The target is an ASCH domain-containing protein from Schleiferilactobacillus, possibly a single domain of the full protein. The site lies mostly on its strands and includes residues near both ends of the chain.

Target sequence: MQEWQLHLYQDQFDLLKAGTKTVEIRLRNSDIDKVQPMDIIHFVPAPEDGKHEVAAVVTDINTFDTFEQGLRHFPPTAVGSPAGTSVADMVQAMYKIYTPEQEAMKGVVFFTVNRIMSN

The binder is a nanobody, numbered sequentially along its chain, starting from: QVQLQESGGGLVQPGGSLRLSCAASGSNVRILLMGWYRQVPGKERELVATIIYNGFTYFADSARGRFTISRGNAKNTVYLQMNNLKPEDTAVYYCWSYYRDGGSSETWGQGTQVTVSS

All structures and binding effects here are inferred by computation, not observed. Each variant carries substitutions in the binder and is compared with the reference, the best design so far.

## Positions 34 and 104

Met34 in CDR1 has no steady contact, and Ser104 in CDR3 grazes target His42 and Met117. What follows from Met34 to Arg with Ser104 to Phe?

The predicted effect is positive, and this becomes the reference. Phe104 packs against target His42, Ala55 and Met117, while binder Tyr98 gains a hydrogen bond to His42. Arg34 makes no steady contact, so the ring filling space is the likelier, though untested, explanation.

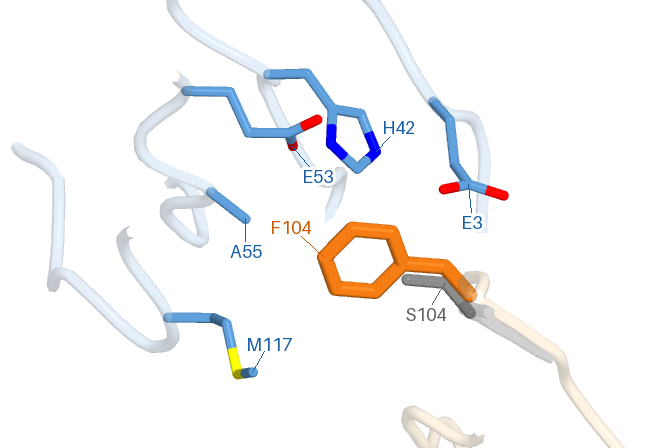
Ser104 to Phe near target His42, Ala55 and Met117, with the old side chain gray, the new orange and target residues blue. The close-ups each come from a single predicted structure, whose polar contacts are dashed; only those that persist from model to model count as bonds in the text.

## Positions 53 and 104

Tyr53 in CDR2 touches target Ile116 and hydrogen-bonds to the Arg115 backbone; Phe104 covers the His42 patch. How does Tyr53 to Asn with Phe104 to Leu fare?

It comes out far behind in the prediction, with no reliable binding arrangement. Losing two rings may remove too much packing.

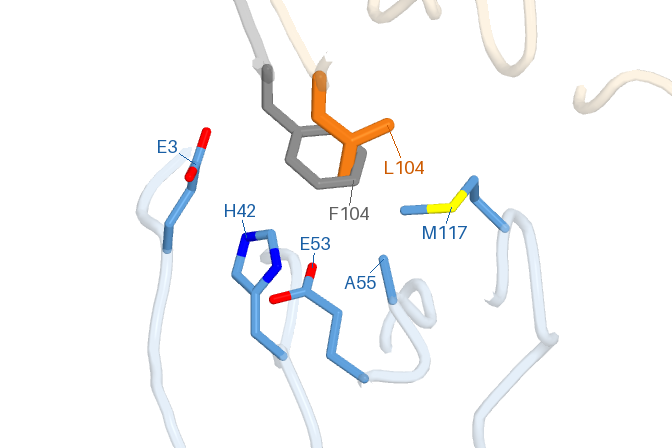
Phe104 to Leu near target His42, Ala55 and Met117.

## Positions 56 and 58

In CDR2, Phe56 rests on target Thr59, and Tyr58 on Pro37 and Met38. What about Phe56 to Ile and Tyr58 to Met?

The variant is inferior by the score. Met58 reaches target Met38, Val57 and Thr59, but Ile56 only brushes Asn114. The branched side chain may cover Thr59 less well than a ring.

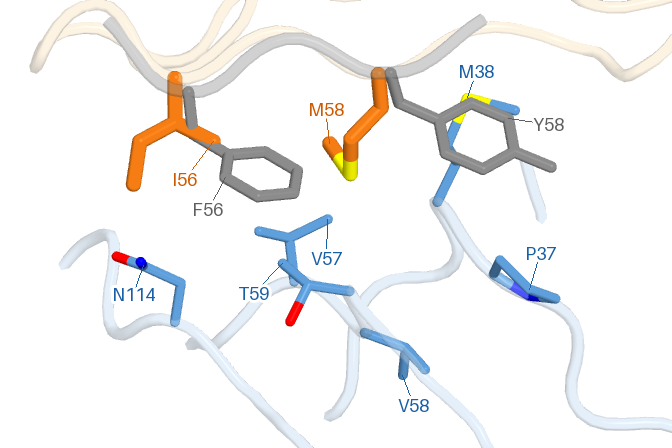
Tyr58 to Met and Phe56 to Ile near target Met38, Val57 and Thr59.

## Positions 54 and 98

Asn54 hydrogen-bonds to target Asn114. Tyr98 in CDR3 packs against target Met1, Glu3, Ile40 and Ile116 and hydrogen-bonds to Glu3 and His42. Where do Asn54 to Ser and Tyr98 to Arg lead?

The predicted effect is strongly negative, and placement becomes uncertain. Arginine could pair with Glu3 but probably suits the isoleucines poorly, and serine may fall short of Asn114.

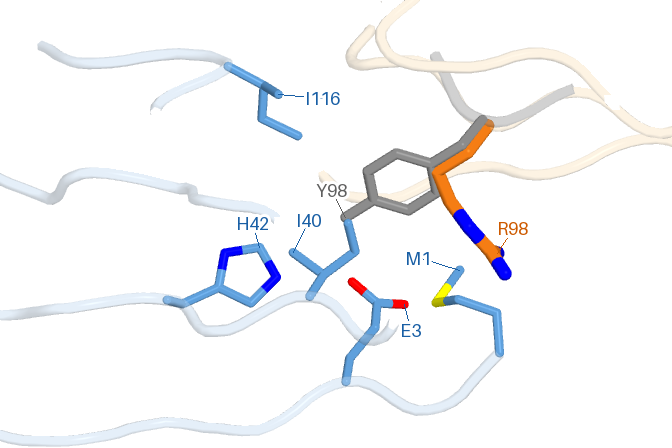
Tyr98 to Arg on the reference pose, near target Glu3, Ile40 and His42.

## Positions 98 and 100

Near Tyr98 and its Glu3 and His42 bonds, Arg100 lies against target Met117. What happens with Tyr98 to Asn and Arg100 to Leu?

The design falls far behind in the prediction and finds no convincing fit. Leucine is chemically suited to methionine, but asparagine probably cannot span tyrosine's contacts.

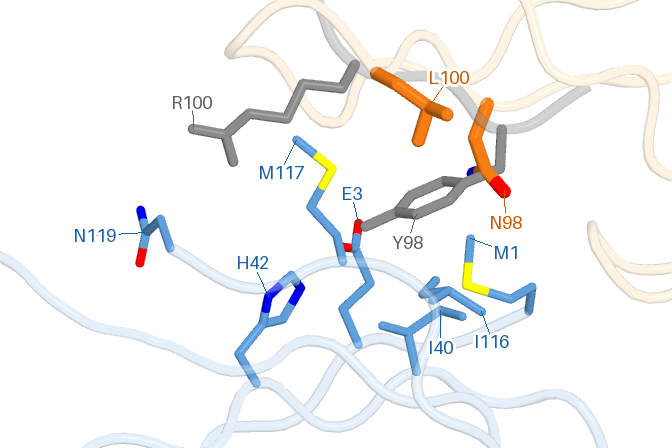
Tyr98 to Asn and Arg100 to Leu on the reference pose, near target Glu3 and Met117.

## Positions 33, 98 and 104

Leu33 shares target Ile40 and Ile116 with Tyr98, and Phe104 sits against His42. How do Leu33 to Lys, Tyr98 to Ser and Phe104 to Leu compare?

They are far inferior by the score, leaving the complex poorly defined. Placing charge beside isoleucines while removing two rings likely disrupts the nonpolar core.

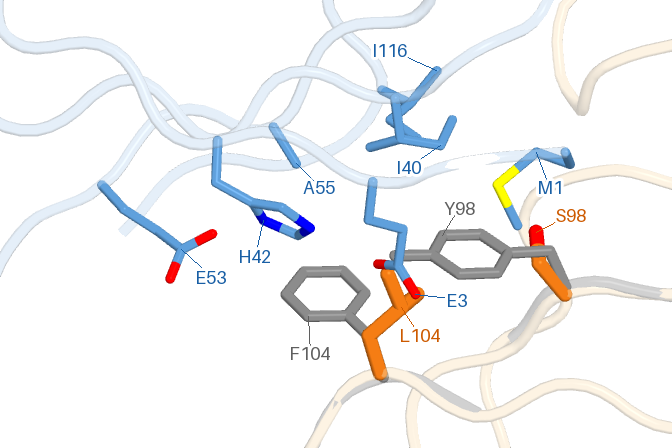
Tyr98 to Ser and Phe104 to Leu on the reference pose, near target Ile40 and His42.

## Positions 98 and 100 again

Tyr98 bonds to target Glu3 and His42, and Arg100 touches Met117. What do Tyr98 to His and Arg100 to Lys do?

The predicted effect is sharply negative, with no dependable placement. Although a ring and a charge remain, histidine may lack the reach of tyrosine's hydroxyl.

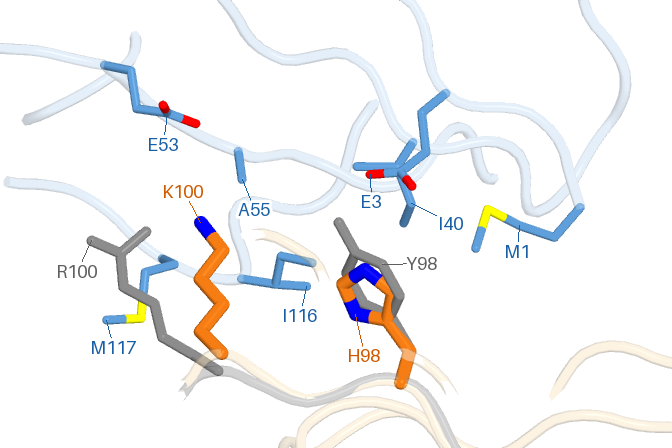
Tyr98 to His and Arg100 to Lys on the reference pose, near target Glu3 and Met117.

## Positions 56 and 100

Phe56 contacts target Thr59, and Arg100 contacts Met117. What comes of Phe56 to Thr with Arg100 to Ile?

This pair lands far behind in the prediction, without a settled orientation. Both replacements are shorter and branched, and may lose their hold on these separate patches.

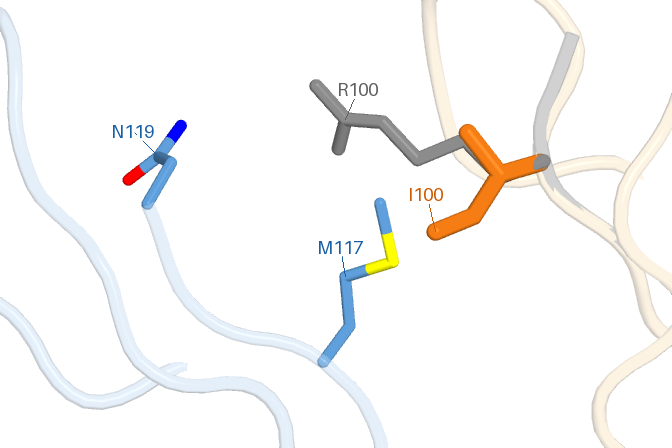
Arg100 to Ile on the reference pose, near target Met117 and Asn119.

## Positions 98, 104 and 106

Tyr98 and Phe104 both meet target His42, while Glu106 skims Met1. Suppose Tyr98 goes to Thr, Phe104 to Asp and Glu106 to Tyr: what then?

The result is much inferior by the score, and no trustworthy complex emerges. A peripheral ring probably cannot replace two central ones.

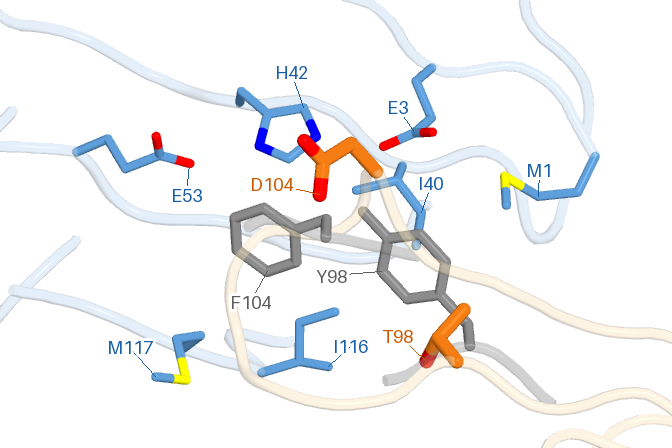
Tyr98 to Thr and Phe104 to Asp on the reference pose, near target Ile40, His42 and Met117.

## Positions 53 and 56

Tyr53 meets target Arg115 and Ile116, and Phe56 meets Thr59. How does CDR2 respond to Tyr53 to Asn and Phe56 to Met?

The predicted effect is strongly negative. Asn53 bonds to the target's Ile116 backbone, but Met56 merely grazes Asn114. Binder Asn54 and Tyr37 lose their hydrogen bonds to target Asn114 and the Met1 backbone, suggesting a wider shift.

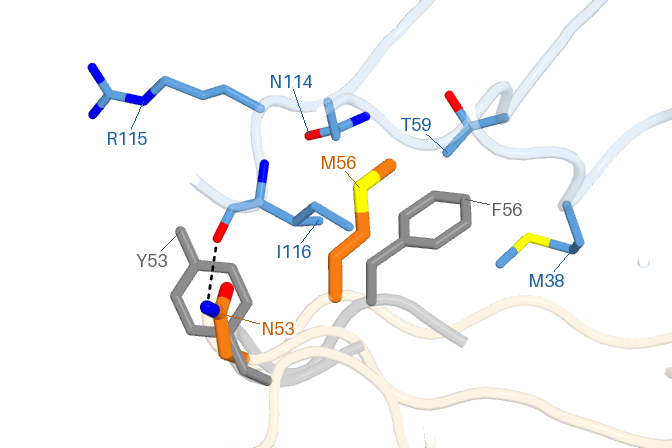
Tyr53 to Asn and Phe56 to Met near target Thr59, Asn114 and Ile116.

## Positions 58 and 100

Tyr58 lies on target Pro37 and Met38, and Arg100 on Met117. What is the effect of Tyr58 to Met with Arg100 to Tyr?

The variant comes out ahead in the prediction and becomes the reference. Met58 spans target Met38, Val57 and Thr59, this time with Phe56 retained. Tyr100 packs against Met117, as does binder Leu32 now. A flexible nonpolar chain and a ring against methionine could both contribute.

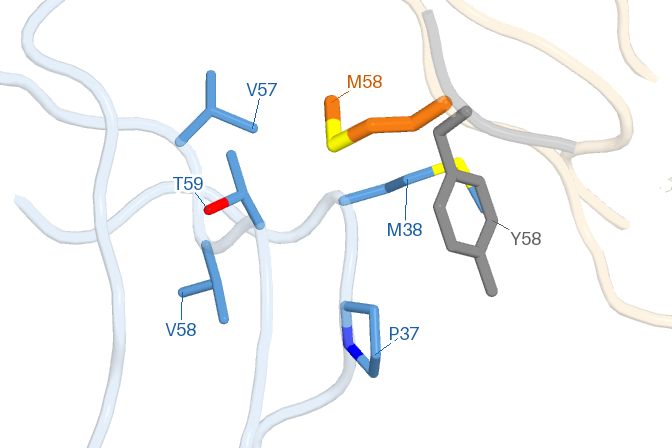
Tyr58 to Met near target Met38, Val57 and Thr59.

## Positions 96 and 100

Trp96 touches target Met1, and Tyr100 touches Met117. What results from Trp96 to Phe and Tyr100 to Phe?

The predicted effect is about neutral, so the reference stays. Phe100 keeps the contact, suggesting the hydroxyl is dispensable. Phe96 loses Met1, but binder Leu47 picks it up, perhaps compensating.

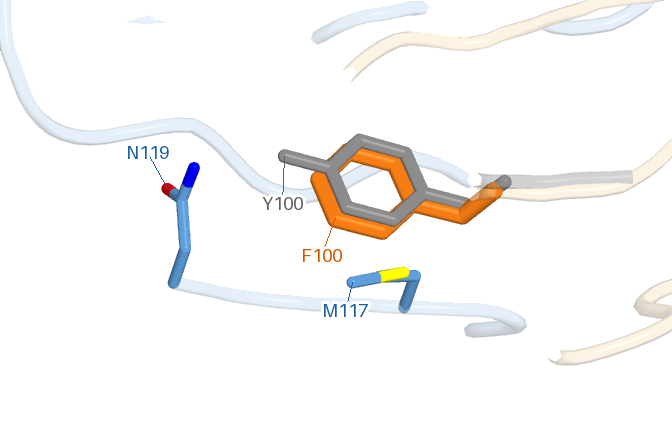
Tyr100 to Phe near target Met117 and Asn119.

## Positions 32 and 106

Leu32 nestles against target Ile116 and Met117, while Glu106 hardly reaches Met1. How do Leu32 to Ile and Glu106 to Pro perform?

They trail far behind in the prediction, with the binder's position unresolved. Proline may distort CDR3, or isoleucine's branching may fit poorly.

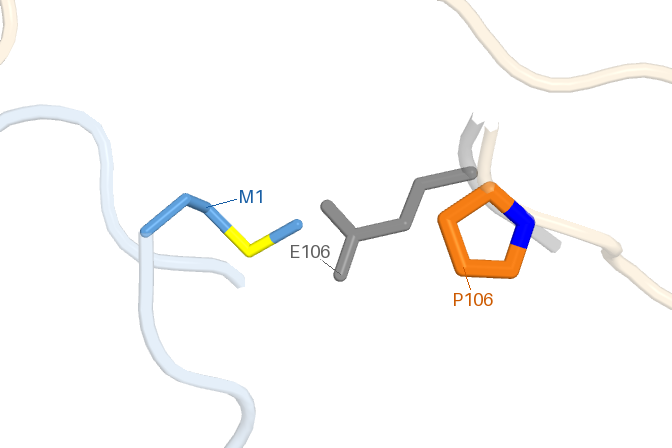
Glu106 to Pro on the reference pose, near target Met1.

## Positions 32, 54 and 56

Leu32 contacts target Ile116 and Met117, Asn54 bonds to Asn114, and Phe56 covers Thr59. What about Leu32 to Arg, Asn54 to Pro and Phe56 to Ile?

The combination is far inferior by the score and yields no credible arrangement. Proline cannot supply asparagine's side-chain bond, and arginine brings charge to a nonpolar patch; either may contribute.

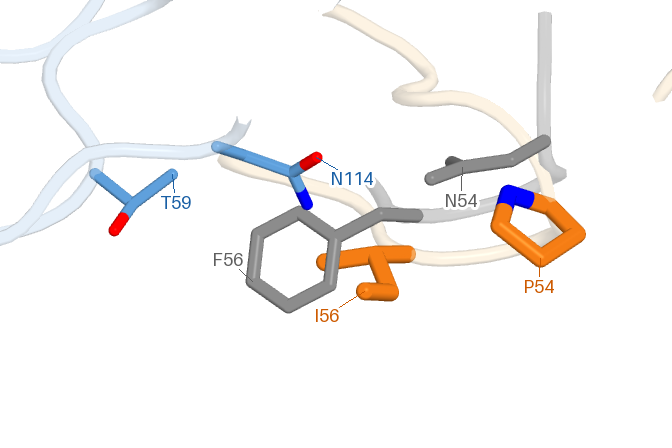
Asn54 to Pro and Phe56 to Ile on the reference pose, near target Thr59 and Asn114.

## Positions 53, 101 and 106

Tyr53 leans on target Ile116, Asp101 has no steady partner, and Glu106 brushes Met1. Where do Tyr53 to Asp, Asp101 to Arg and Glu106 to Gln leave us?

The predicted effect is positive, and all three enter the reference. Neither Asp53 nor Arg101 holds a steady contact, and Gln106 still just brushes Met1, so the contacts do not explain the gain.

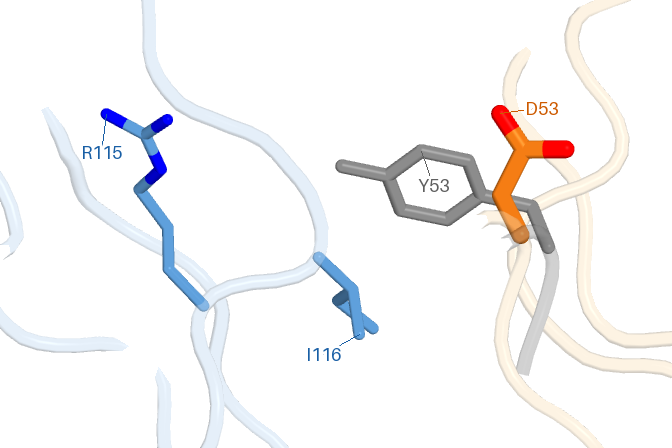
Tyr53 to Asp near target Arg115 and Ile116.

## Positions 32 and 56

Leu32 sits on target Ile116 and Met117, and Phe56 on Thr59. What follows from Leu32 to Phe and Phe56 to Lys?

The variant is markedly inferior by the score. Both new residues keep those partners, but binder Leu33 loses Ile116. The bulkier Phe32 may crowd its neighbor, and lysine offers no flat face to Thr59.

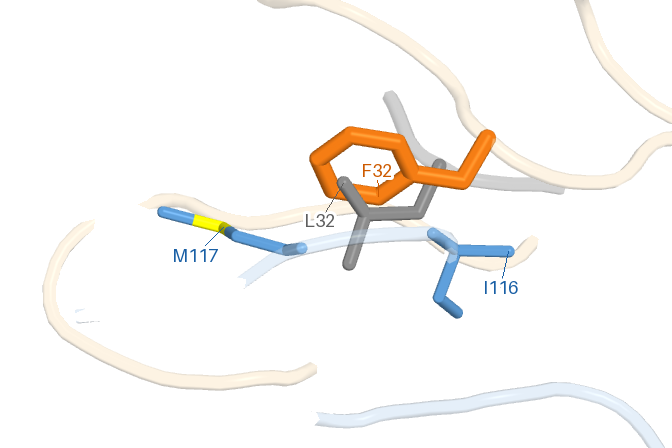
Leu32 to Phe near target Ile116 and Met117.

## Positions 54, 100 and 104

Asn54 bonds to target Asn114, Tyr100 touches Met117, and Phe104 spans His42, Glu53, Ala55 and Met117. How do Asn54 to Thr, Tyr100 to Ile and Phe104 to Met fare?

They come out far behind in the prediction. Ile100 keeps Met117, but Thr54 has no steady partner and Met104 gives up Glu53 and Ala55. The lost bond and thinner coverage probably both matter.

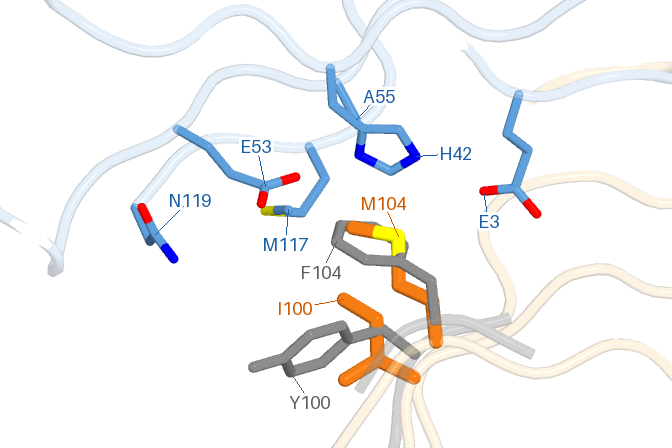
Phe104 to Met and Tyr100 to Ile near target His42, Ala55 and Met117.

## Positions 30 and 98

Arg30 in CDR1 touches target Met117, and Tyr98 bridges the Glu3 and Ile40 region. What happens with Arg30 to Tyr and Tyr98 to Arg?

The predicted effect is heavily negative, with no reliable placement. As in the earlier Arg98 variant, losing tyrosine's combined packing and bonding is the likely cause.

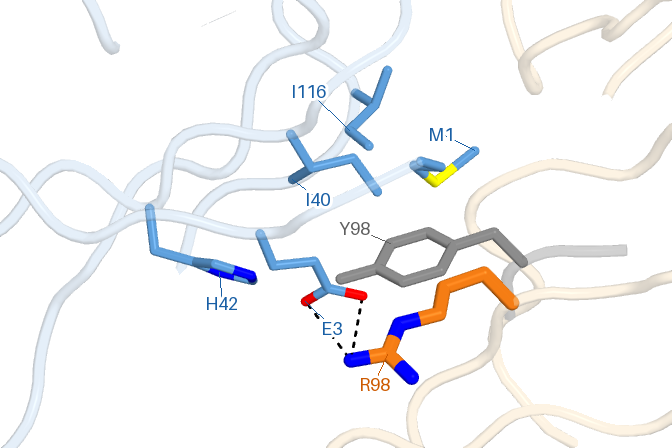
Tyr98 to Arg near target Glu3, Ile40 and His42.

## What this target wants

The best design carries Arg34, Asp53, Met58, Tyr100, Arg101, Phe104 and Gln106. It is far ahead of the start in the prediction, with a confidently modelled interface.

Final sequence: QVQLQESGGGLVQPGGSLRLSCAASGSNVRILLRGWYRQVPGKERELVATIIDNGFTMFADSARGRFTISRGNAKNTVYLQMNNLKPEDTAVYYCWSYYYRGGFSQTWGQGTQVTVSS

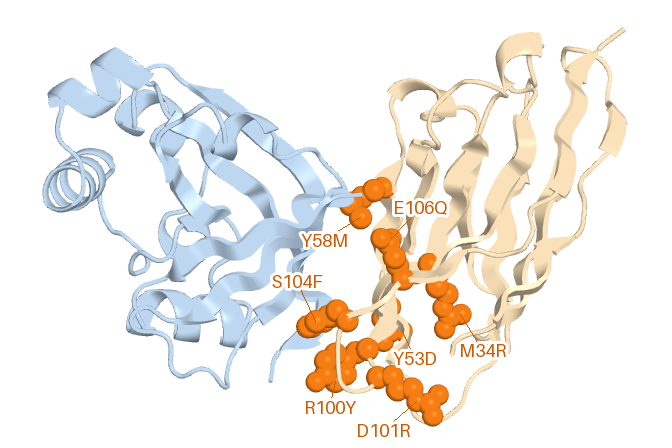
The final complex, with the target pale blue, the binder pale orange and side chains differing from the start as orange spheres.

The predictions favor nonpolar packing with a few well-placed hydrogen bonds. Binder Tyr98 appears central, covering target Ile40 and Ile116 while bonding to Glu3 and His42. Position 104 suits phenylalanine over the His42 and Ala55 patch, and position 100 suits tyrosine or phenylalanine against Met117. Binder Leu32 and Leu33 cover target Ile116. In CDR2, the favored set is Asn54 bonding to target Asn114, Phe56 on Thr59, and Met58 across Met38 and Val57.

Substitutions always came in groups, so individual roles remain inferences. With that caution, the predictions argue against replacing binder Tyr98, Phe56 or Asn54, shrinking Phe104, or adding charge or bulk at the leucines facing target Ile116.